Q: A tyrosine on one of the target's helices shares a face with threonines, glutamates and arginines. That face belongs to Cmr5, a CRISPR type III-B/RAMP module-associated protein from Blautia, and the binder is a nanobody.

Target: MKNNEKFQTDVEMVPKALRDQAQTREPEEEAIGLYRKFTTTKQEPVRLAAALRGFFLPEAEDQEKEAYGIYLKSRIRPAVEALIDGDDVEKLEELESLGWLDGKNLDSFIRIARQKQKNAALVWFLHLKKEKNGFKDRDFSL

Starting nanobody: EVQLVESGGGLVQAGGSLRLSCVASGITEESFMMAWYRQPPGNERDWVATIIDDDTYYADSVKGRFTVSRDNAKNTLYLQMNSLEPEDTATYYCWDPLQRIWGQGTLVTVSS

Predicted structure:
Amino acid sequence: MKNNEKFQTDVEMVPKALRDQAQTREPEEEAIGLYRKFTTTKQEPVRLAAALRGFFLPEAEDQEKEAYGIYLKSRIRPAVEALIDGDDVEKLEELESLGWLDGKNLDSFIRIARQKQKNAALVWFLHLKKEKNGFKDRDFSL
Amino acid sequence: EVQLVESGGGLVQAGGSLRLSCVASGITEESFMMAWYRQPPGNERDWVATIIDDDTYYADSVKGRFTVSRDNAKNTLYLQMNSLEPEDTATYYCWDPLQRIWGQGTLVTVSS
């Protein structure tokens, strides 16, 4: 908690470094390297970044993707915060399609996106909230 | 040589309980994450429960009935299974993602 700003900064910088390394390697070697980093690092921001990149990498093996998924779901709040920091609506949409973003956390994510001034993520969360509540509002609206 | 050995499986009537153990040998560093999986007869392996540091996570089908825990001094992962149902019949495996190894499994049969 006390290092939330540092954690978010580290998470943003780590994905860039991982992406730069991947551009010089074949996709299969990137998947192997990400999984090795995920399982061996002692730094939670690095583990989270490796899981976020590795989970969405098509070359990840099924067993690796399952391990990433279990980890990300268990750390869903910091995972979503990292995606908000990157304004990464595409990955946010994927997590929603998997059912990992339940309605109980939606207001919290909206507040974080607004506080961090991440406009694409904020608009996306506001739209998602409207869709989830729109049928209720419509029922009472005349 | 790193090995995971499961034990504690057996035949039990529905409603009963079993406690599985998974002992790790040859481990020089503790994995941050360990998991239990099960493979029902004729089906693919399914995730059951995971422990990450001190936090535990469960598949919906076992929530409230199963408890995963570990004793790092003994290098042992546990699965306490209560209120067993015939659908819980499977070979149970422990999995260590750091070592990239599976145990050989222990069979649990729940009779109606």
């Amino acid at each position: 908690m006390k290092n939330n700003e540092k954690f978010q900064t580290d998470v943003e910088m780590v994905p860039k470094a991982l992406r730069d390394q991947a551009q010089t390697r074949e996709p299969e070697e990137e998947a192997i390297g990400l999984y090795r980093k995920f399982t061996t690092t002692k730094q939670e921001p690095v583990r989270l970044a490796a899981a976020l990149r590795g989970f969405f990498l098509p070359e990840a093996e099924d067993q690796e993707k399952e391990a990433y998924g279990i980890y990300l779901k268990s750390r869903i709040r910091p995972a979503v915060e990292a995606l908000i920091d990157g304004d990464d609506v595409e990955k946010l949409e994927e997590l929603e399609s998997l059912g990992w973003l339940d309605g109980k956390n939606l207001d919290s994510f909206i507040r974080i996106a607004r506080q961090k001034q991440k406009n694409a993520a904020l608009v996306w969360f506001l739209h998602l909230k409207k869709e989830k509540n729109g049928f209720k509002d419509r029922d009472f609206s005349l | 040589e790193v090995q995971l050995v499961e034990s504690g499986g057996g035949l039990v009537q529905a409603g009963g309980s079993l406690r599985l153990s998974c002992v790790a040998s040859g481990i020089t560093e503790e994995s941050f994450m360990m998991a239990w999986y099960r493979q029902p007869p004729g089906n693919e392996r399914d995730w059951v429960a995971t422990i990450i540091d001190d936090d535990t996570y469960y598949a919906d089908s076992v929530k409230g009935r199963f408890t995963v825990s570990r004793d790092n001094a003994k290098n042992t992962l546990y699965l306490q299974m209560n209120s067993l149902e015939p659908e819980d019949t499977a070979t149970y495996y422990c999995w260590d993602p750091l070592q990239r190894i599976w145990g050989q499994g222990t069979l649990v049969t729940v009779s109606s």

How do they meet?

A: All structures and binding outcomes here are a model's predictions, not measurements. Numbering is sequential along each chain, with no antibody scheme. The tyrosine, target Y71, lies against binder F32 in CDR1 and I52 in CDR2. CDR3 reaches target Y35, T39, E61 and E64, while the framework covers target Q63, E66 and I70.

Q: The first step is I52Y, replacing the isoleucine that rests on target Y71. What happens?

A: The variant is a much poorer predicted binder, with no reliable placement on the target. Tyrosine may be too bulky for this arrangement. The starting design remains the current lead.

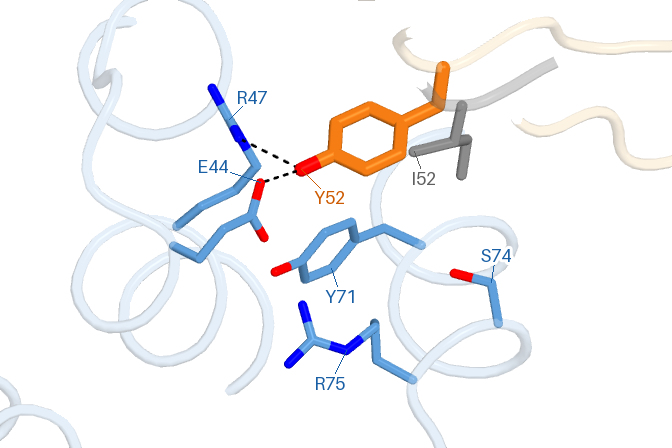
I52Y near target R47, Y71 and R75, with the old side chain gray, the new one orange and target residues blue. Dashes in these pictures mark polar contacts in a single prediction; only those that persist from model to model count as bonds in the text.

Q: Next come Y57D and P97R. Binder Y57 touches target S74 and hydrogen-bonds to R75, while P97 in CDR3 grazes target Y35 and T39.

A: Together they are predicted to diminish binding sharply. No dependable pose emerges, so neither new charge can be blamed individually.

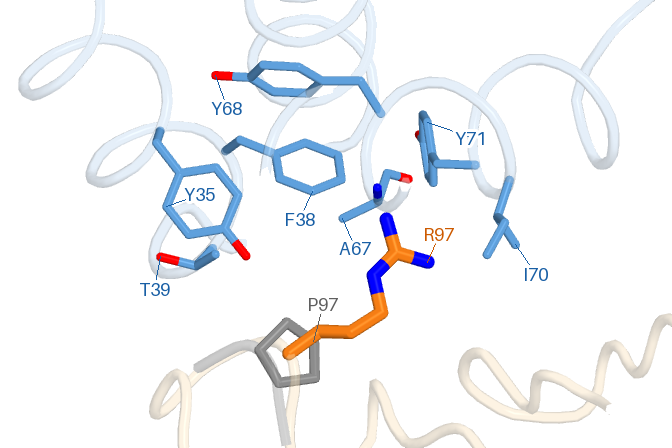
P97R overlaid on the earlier pose, near target Y35, F38 and T39.

Q: What about Y57L alone, at that same contact with target S74 and R75?

A: It is a better predicted binder and becomes the current lead. Leucine keeps the S74 contact without the hydrogen bond, which therefore seems dispensable. Binder F32 moves from target F38 and T39 to K42, and M33 leaves target A67. The gain may come from this resettling as much as from leucine itself.

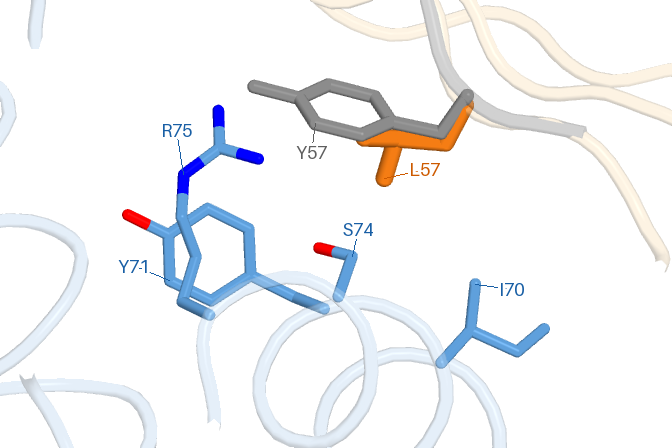
Y57L beside target S74 and R75, with the old binder overlaid on the new pose.

Q: Now L57F with L98Y? Binder L57 contacts target S74, and L98 in CDR3 lies across target T39 and T40.

A: This is a far poorer predicted binder, lacking a trustworthy pose. Either aromatic ring could be crowding its site, so both leucines stay.

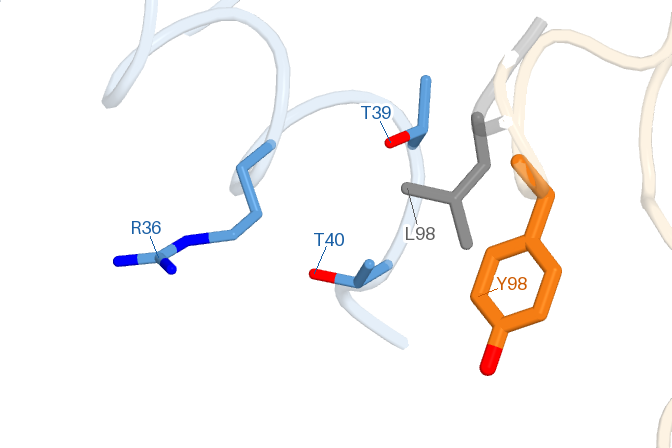
L98Y near target R36, T39 and T40.

Q: And I52K with L98G? Binder I52 now touches target R47 as well as Y71, and L98 covers the two threonines.

A: Predicted binding diminishes greatly, and the nanobody finds no convincing position. Lysine might be repelled by R47, and glycine might loosen CDR3, but the effects cannot be separated.

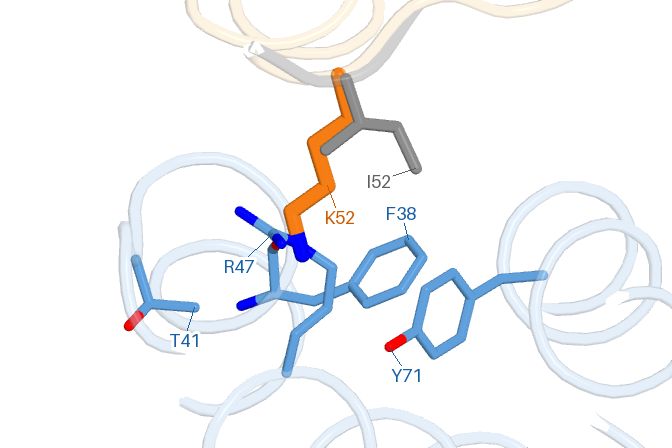
I52K overlaid on the earlier pose, near target R47 and Y71.

Q: The next step pairs M33A with R100K. Binder M33 in CDR1 contacts target F38 and T39. R100 in CDR3 rests against target Y35 and forms salt bridges with E61 and E64.

A: The pair makes a much poorer predicted binder, again without a settled pose. Lysine preserves the charge while alanine removes most of a hydrophobic side chain, so M33A is the likelier, though unproven, cause.

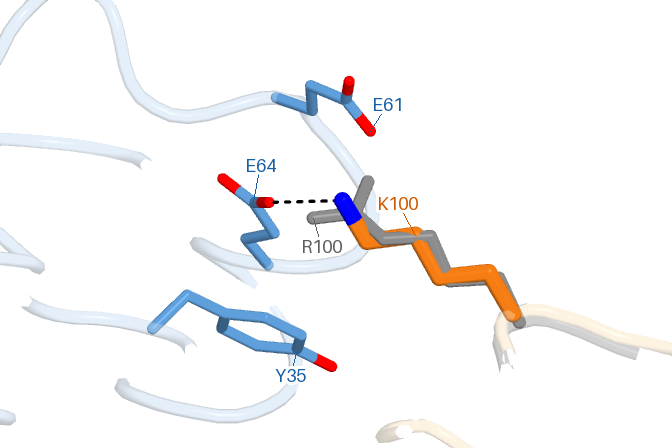
R100K among target Y35, E61 and E64.

Q: Suppose R100K comes with L98A, changing the contacts with those glutamates and with target T39 and T40?

A: That is predicted to boost binding greatly, and both substitutions enter the current lead. K100 retains the Y35 contact and both salt bridges. A98 touches only T39, and binder E29 loses a salt bridge to target R36. Fewer contacts hardly explain a gain, though a smaller residue may let CDR3 sit more comfortably. Neither substitution earns sole credit, but lysine is evidently tolerated, adding to the suspicion of M33A.

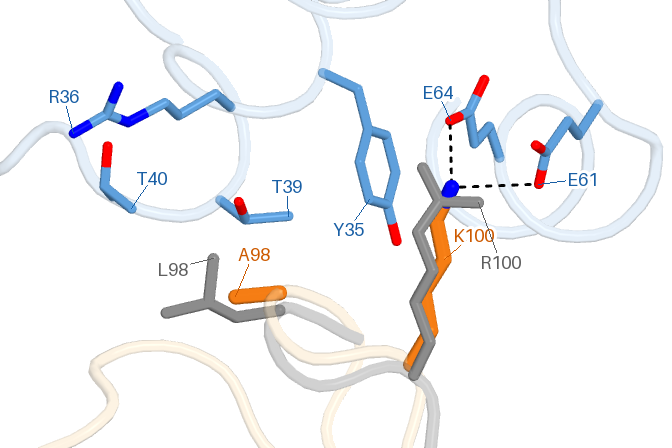
R100K and L98A with target Y35, T39, T40, E61 and E64.

Q: What of I52V and K100E? The isoleucine touches target R47 and Y71, and the lysine pairs with E61 and E64.

A: The result is a poorer predicted binder, in a shifted pose. V52 contacts Y71 and S74 but not R47. E100 keeps Y35 and loses both salt bridges, while binder M33 leaves target F38 and T39. Placing an acid beside two acids probably hurts, although valine may contribute.

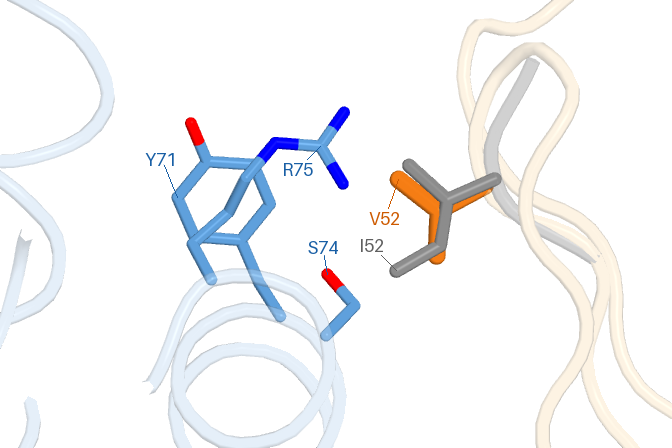
I52V near target Y71, S74 and R75, with the old binder overlaid on the new pose.

Q: Then M33Y with T50W? Binder M33 sits on target F38 and T39, and T50 in CDR2 only brushes target I70.

A: They are predicted to diminish binding severely. Y33 holds the same partners, and W50 reaches target A67 and I70. The contacts do not explain the loss, though two large rings may be hard to accommodate together.

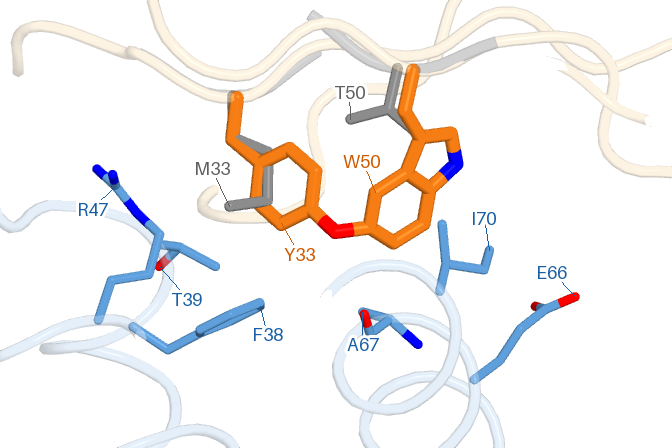
M33Y and T50W near target F38, T39, A67 and I70.

Q: How about F32Q and K100P? Binder F32 leans on target K42, and K100 meets target Y35, E61 and E64.

A: This variant is a far poorer predicted binder. Q32 touches T40 and K42 and makes a backbone-to-backbone hydrogen bond with T39, but P100 has no lasting target contact. Binder M33 and A98 also lose T39. New salt bridges, from binder E29 to target R36 and binder D53 to target R47, do not compensate. Losing the lysine's charge pairing is a plausible cause, though not an isolated one.

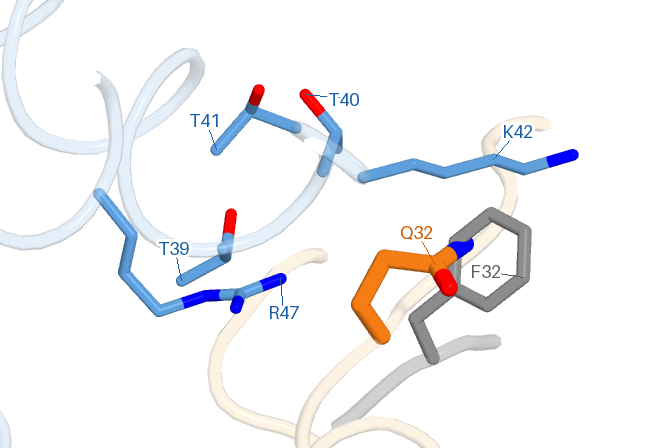
F32Q beside target T39, T40 and K42.

Q: Next are F32L, at the contact with target K42, and L57G, at the contact with target S74.

A: Predicted binding diminishes steeply, and no credible pose remains. Both substitutions remove nonpolar surface, which may leave too little to seat CDR1 and CDR2.

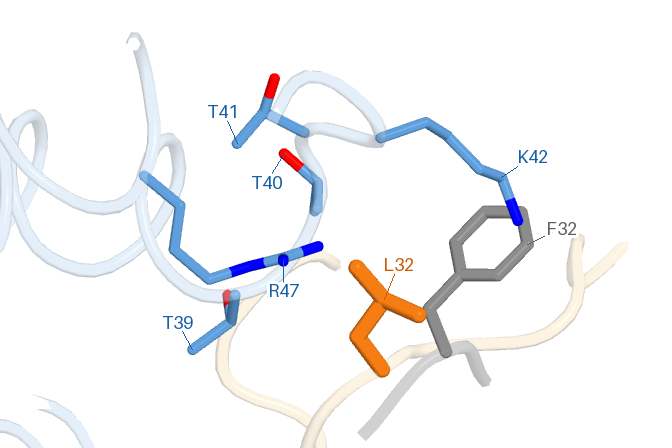
F32L near target T39, T40 and K42.

Q: What does I52Y do in the current lead, where the isoleucine lies against target R47 and Y71?

A: It gives a poorer predicted binder, though the drop is smaller than in the first step. Y52 keeps both contacts and adds a hydrogen bond to target R75. That bond may not repay the cost of fitting a ring here, so I52 stays.

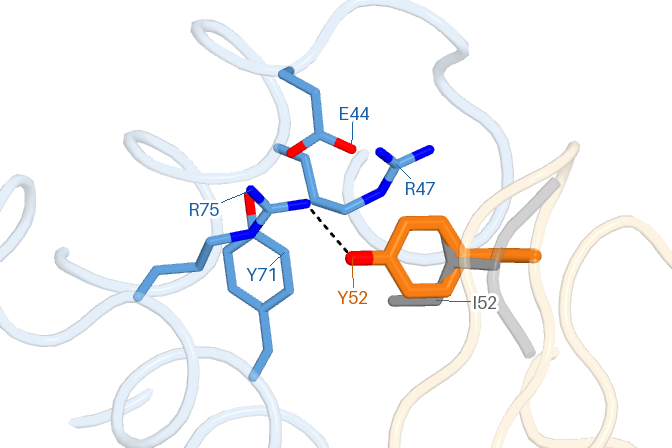
I52Y among target R47, Y71 and R75.

Q: And M33Y by itself, replacing the methionine on target F38 and T39?

A: It is predicted to diminish binding greatly. The pose shifts, and Y33 lands on target A67 and I70. Binder F32 trades K42 for F38 and T39, and I52 loses R47. The ring seems not to fit the methionine's place in this background.

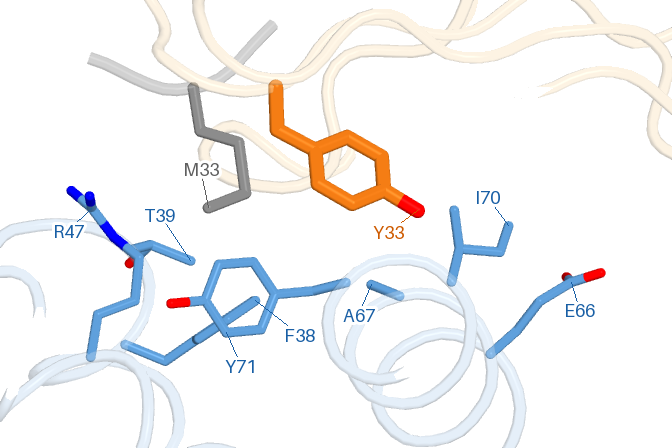
M33Y with target F38, T39, A67 and I70.

Q: Now M33Y, at that F38 and T39 contact, comes with P97V. The proline's backbone hydrogen-bonds to target Y35.

A: The combination is a better predicted binder and becomes the current lead. Y33 stays on F38 and T39, V97 keeps the backbone bond, and binder F32 gains target T39 and T40. Since M33Y alone is unfavorable, P97V makes the difference in this pairing, perhaps by letting CDR3 relax around the tyrosine. Whether valine would help alone is unknown.

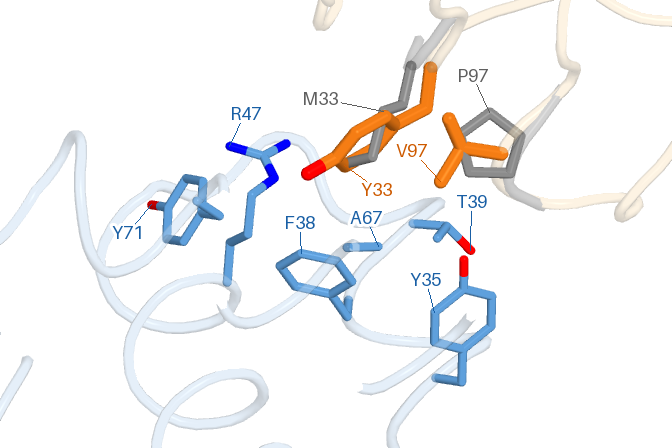
M33Y and P97V near target Y35, F38 and T39.

Q: What about L57K, replacing the leucine against target S74?

A: It is a much poorer predicted binder. K57 makes no persistent target contact, and binder F32 loses target T40. Lysine may favor solvent over this spot, particularly with positively charged target R75 nearby. Leucine stays.

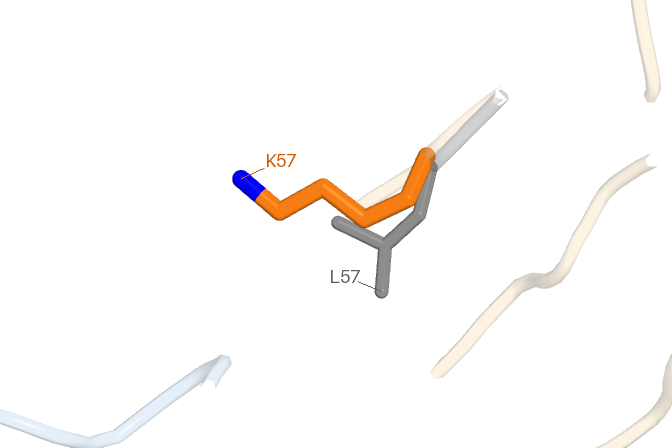
L57K with the old binder overlaid on the new pose and no target residue close enough to draw.

Q: Which design is best overall?

A: The one carrying M33Y, Y57L, P97V, L98A and R100K. It is a far better predicted binder than the start, with a confidently modelled interface.

Final nanobody: EVQLVESGGGLVQAGGSLRLSCVASGITEESFYMAWYRQPPGNERDWVATIIDDDTLYADSVKGRFTVSRDNAKNTLYLQMNSLEPEDTATYYCWDVAQKIWGQGTLVTVSS

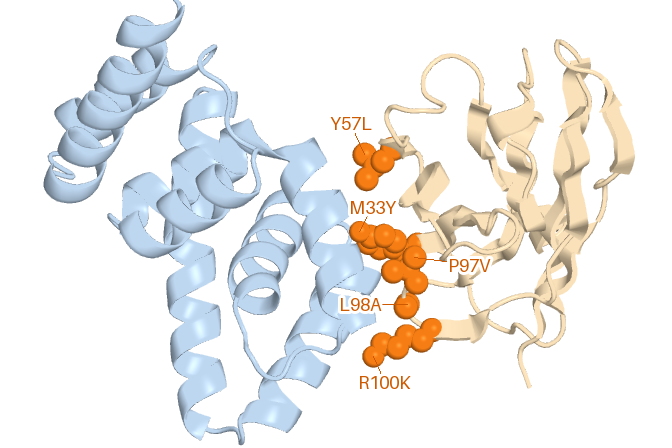
The final complex, with the target pale blue, the binder pale orange and side chains that differ from the start as orange spheres.

Q: What does this target want from a binder?

A: The predictions favor a positive residue at binder position 100, against target Y35 and paired with E61 and E64. Along target F38 to K42, they favor aromatic F32 and Y33 with small A98, but Y33 only in company with V97. On the CDR2 side, they favor medium aliphatic side chains: I52 against target R47 and Y71, and L57 against target S74.

Unchanged binder residues complete the interface, although their importance is untested. Y37 hydrogen-bonds to target E66, W47 covers I70, W95 meets Q63, and D55 pairs with R75 despite lying near the like-charged E44.

The predictions argue against tyrosine at binder position 52 and lysine at 57. Less certainly, because these substitutions come in pairs, they disfavor losing the positive charge at 100, shrinking 32 or 33, and adding large rings at 50 or 98. Extra contacts alone do not reliably boost predicted binding on this surface.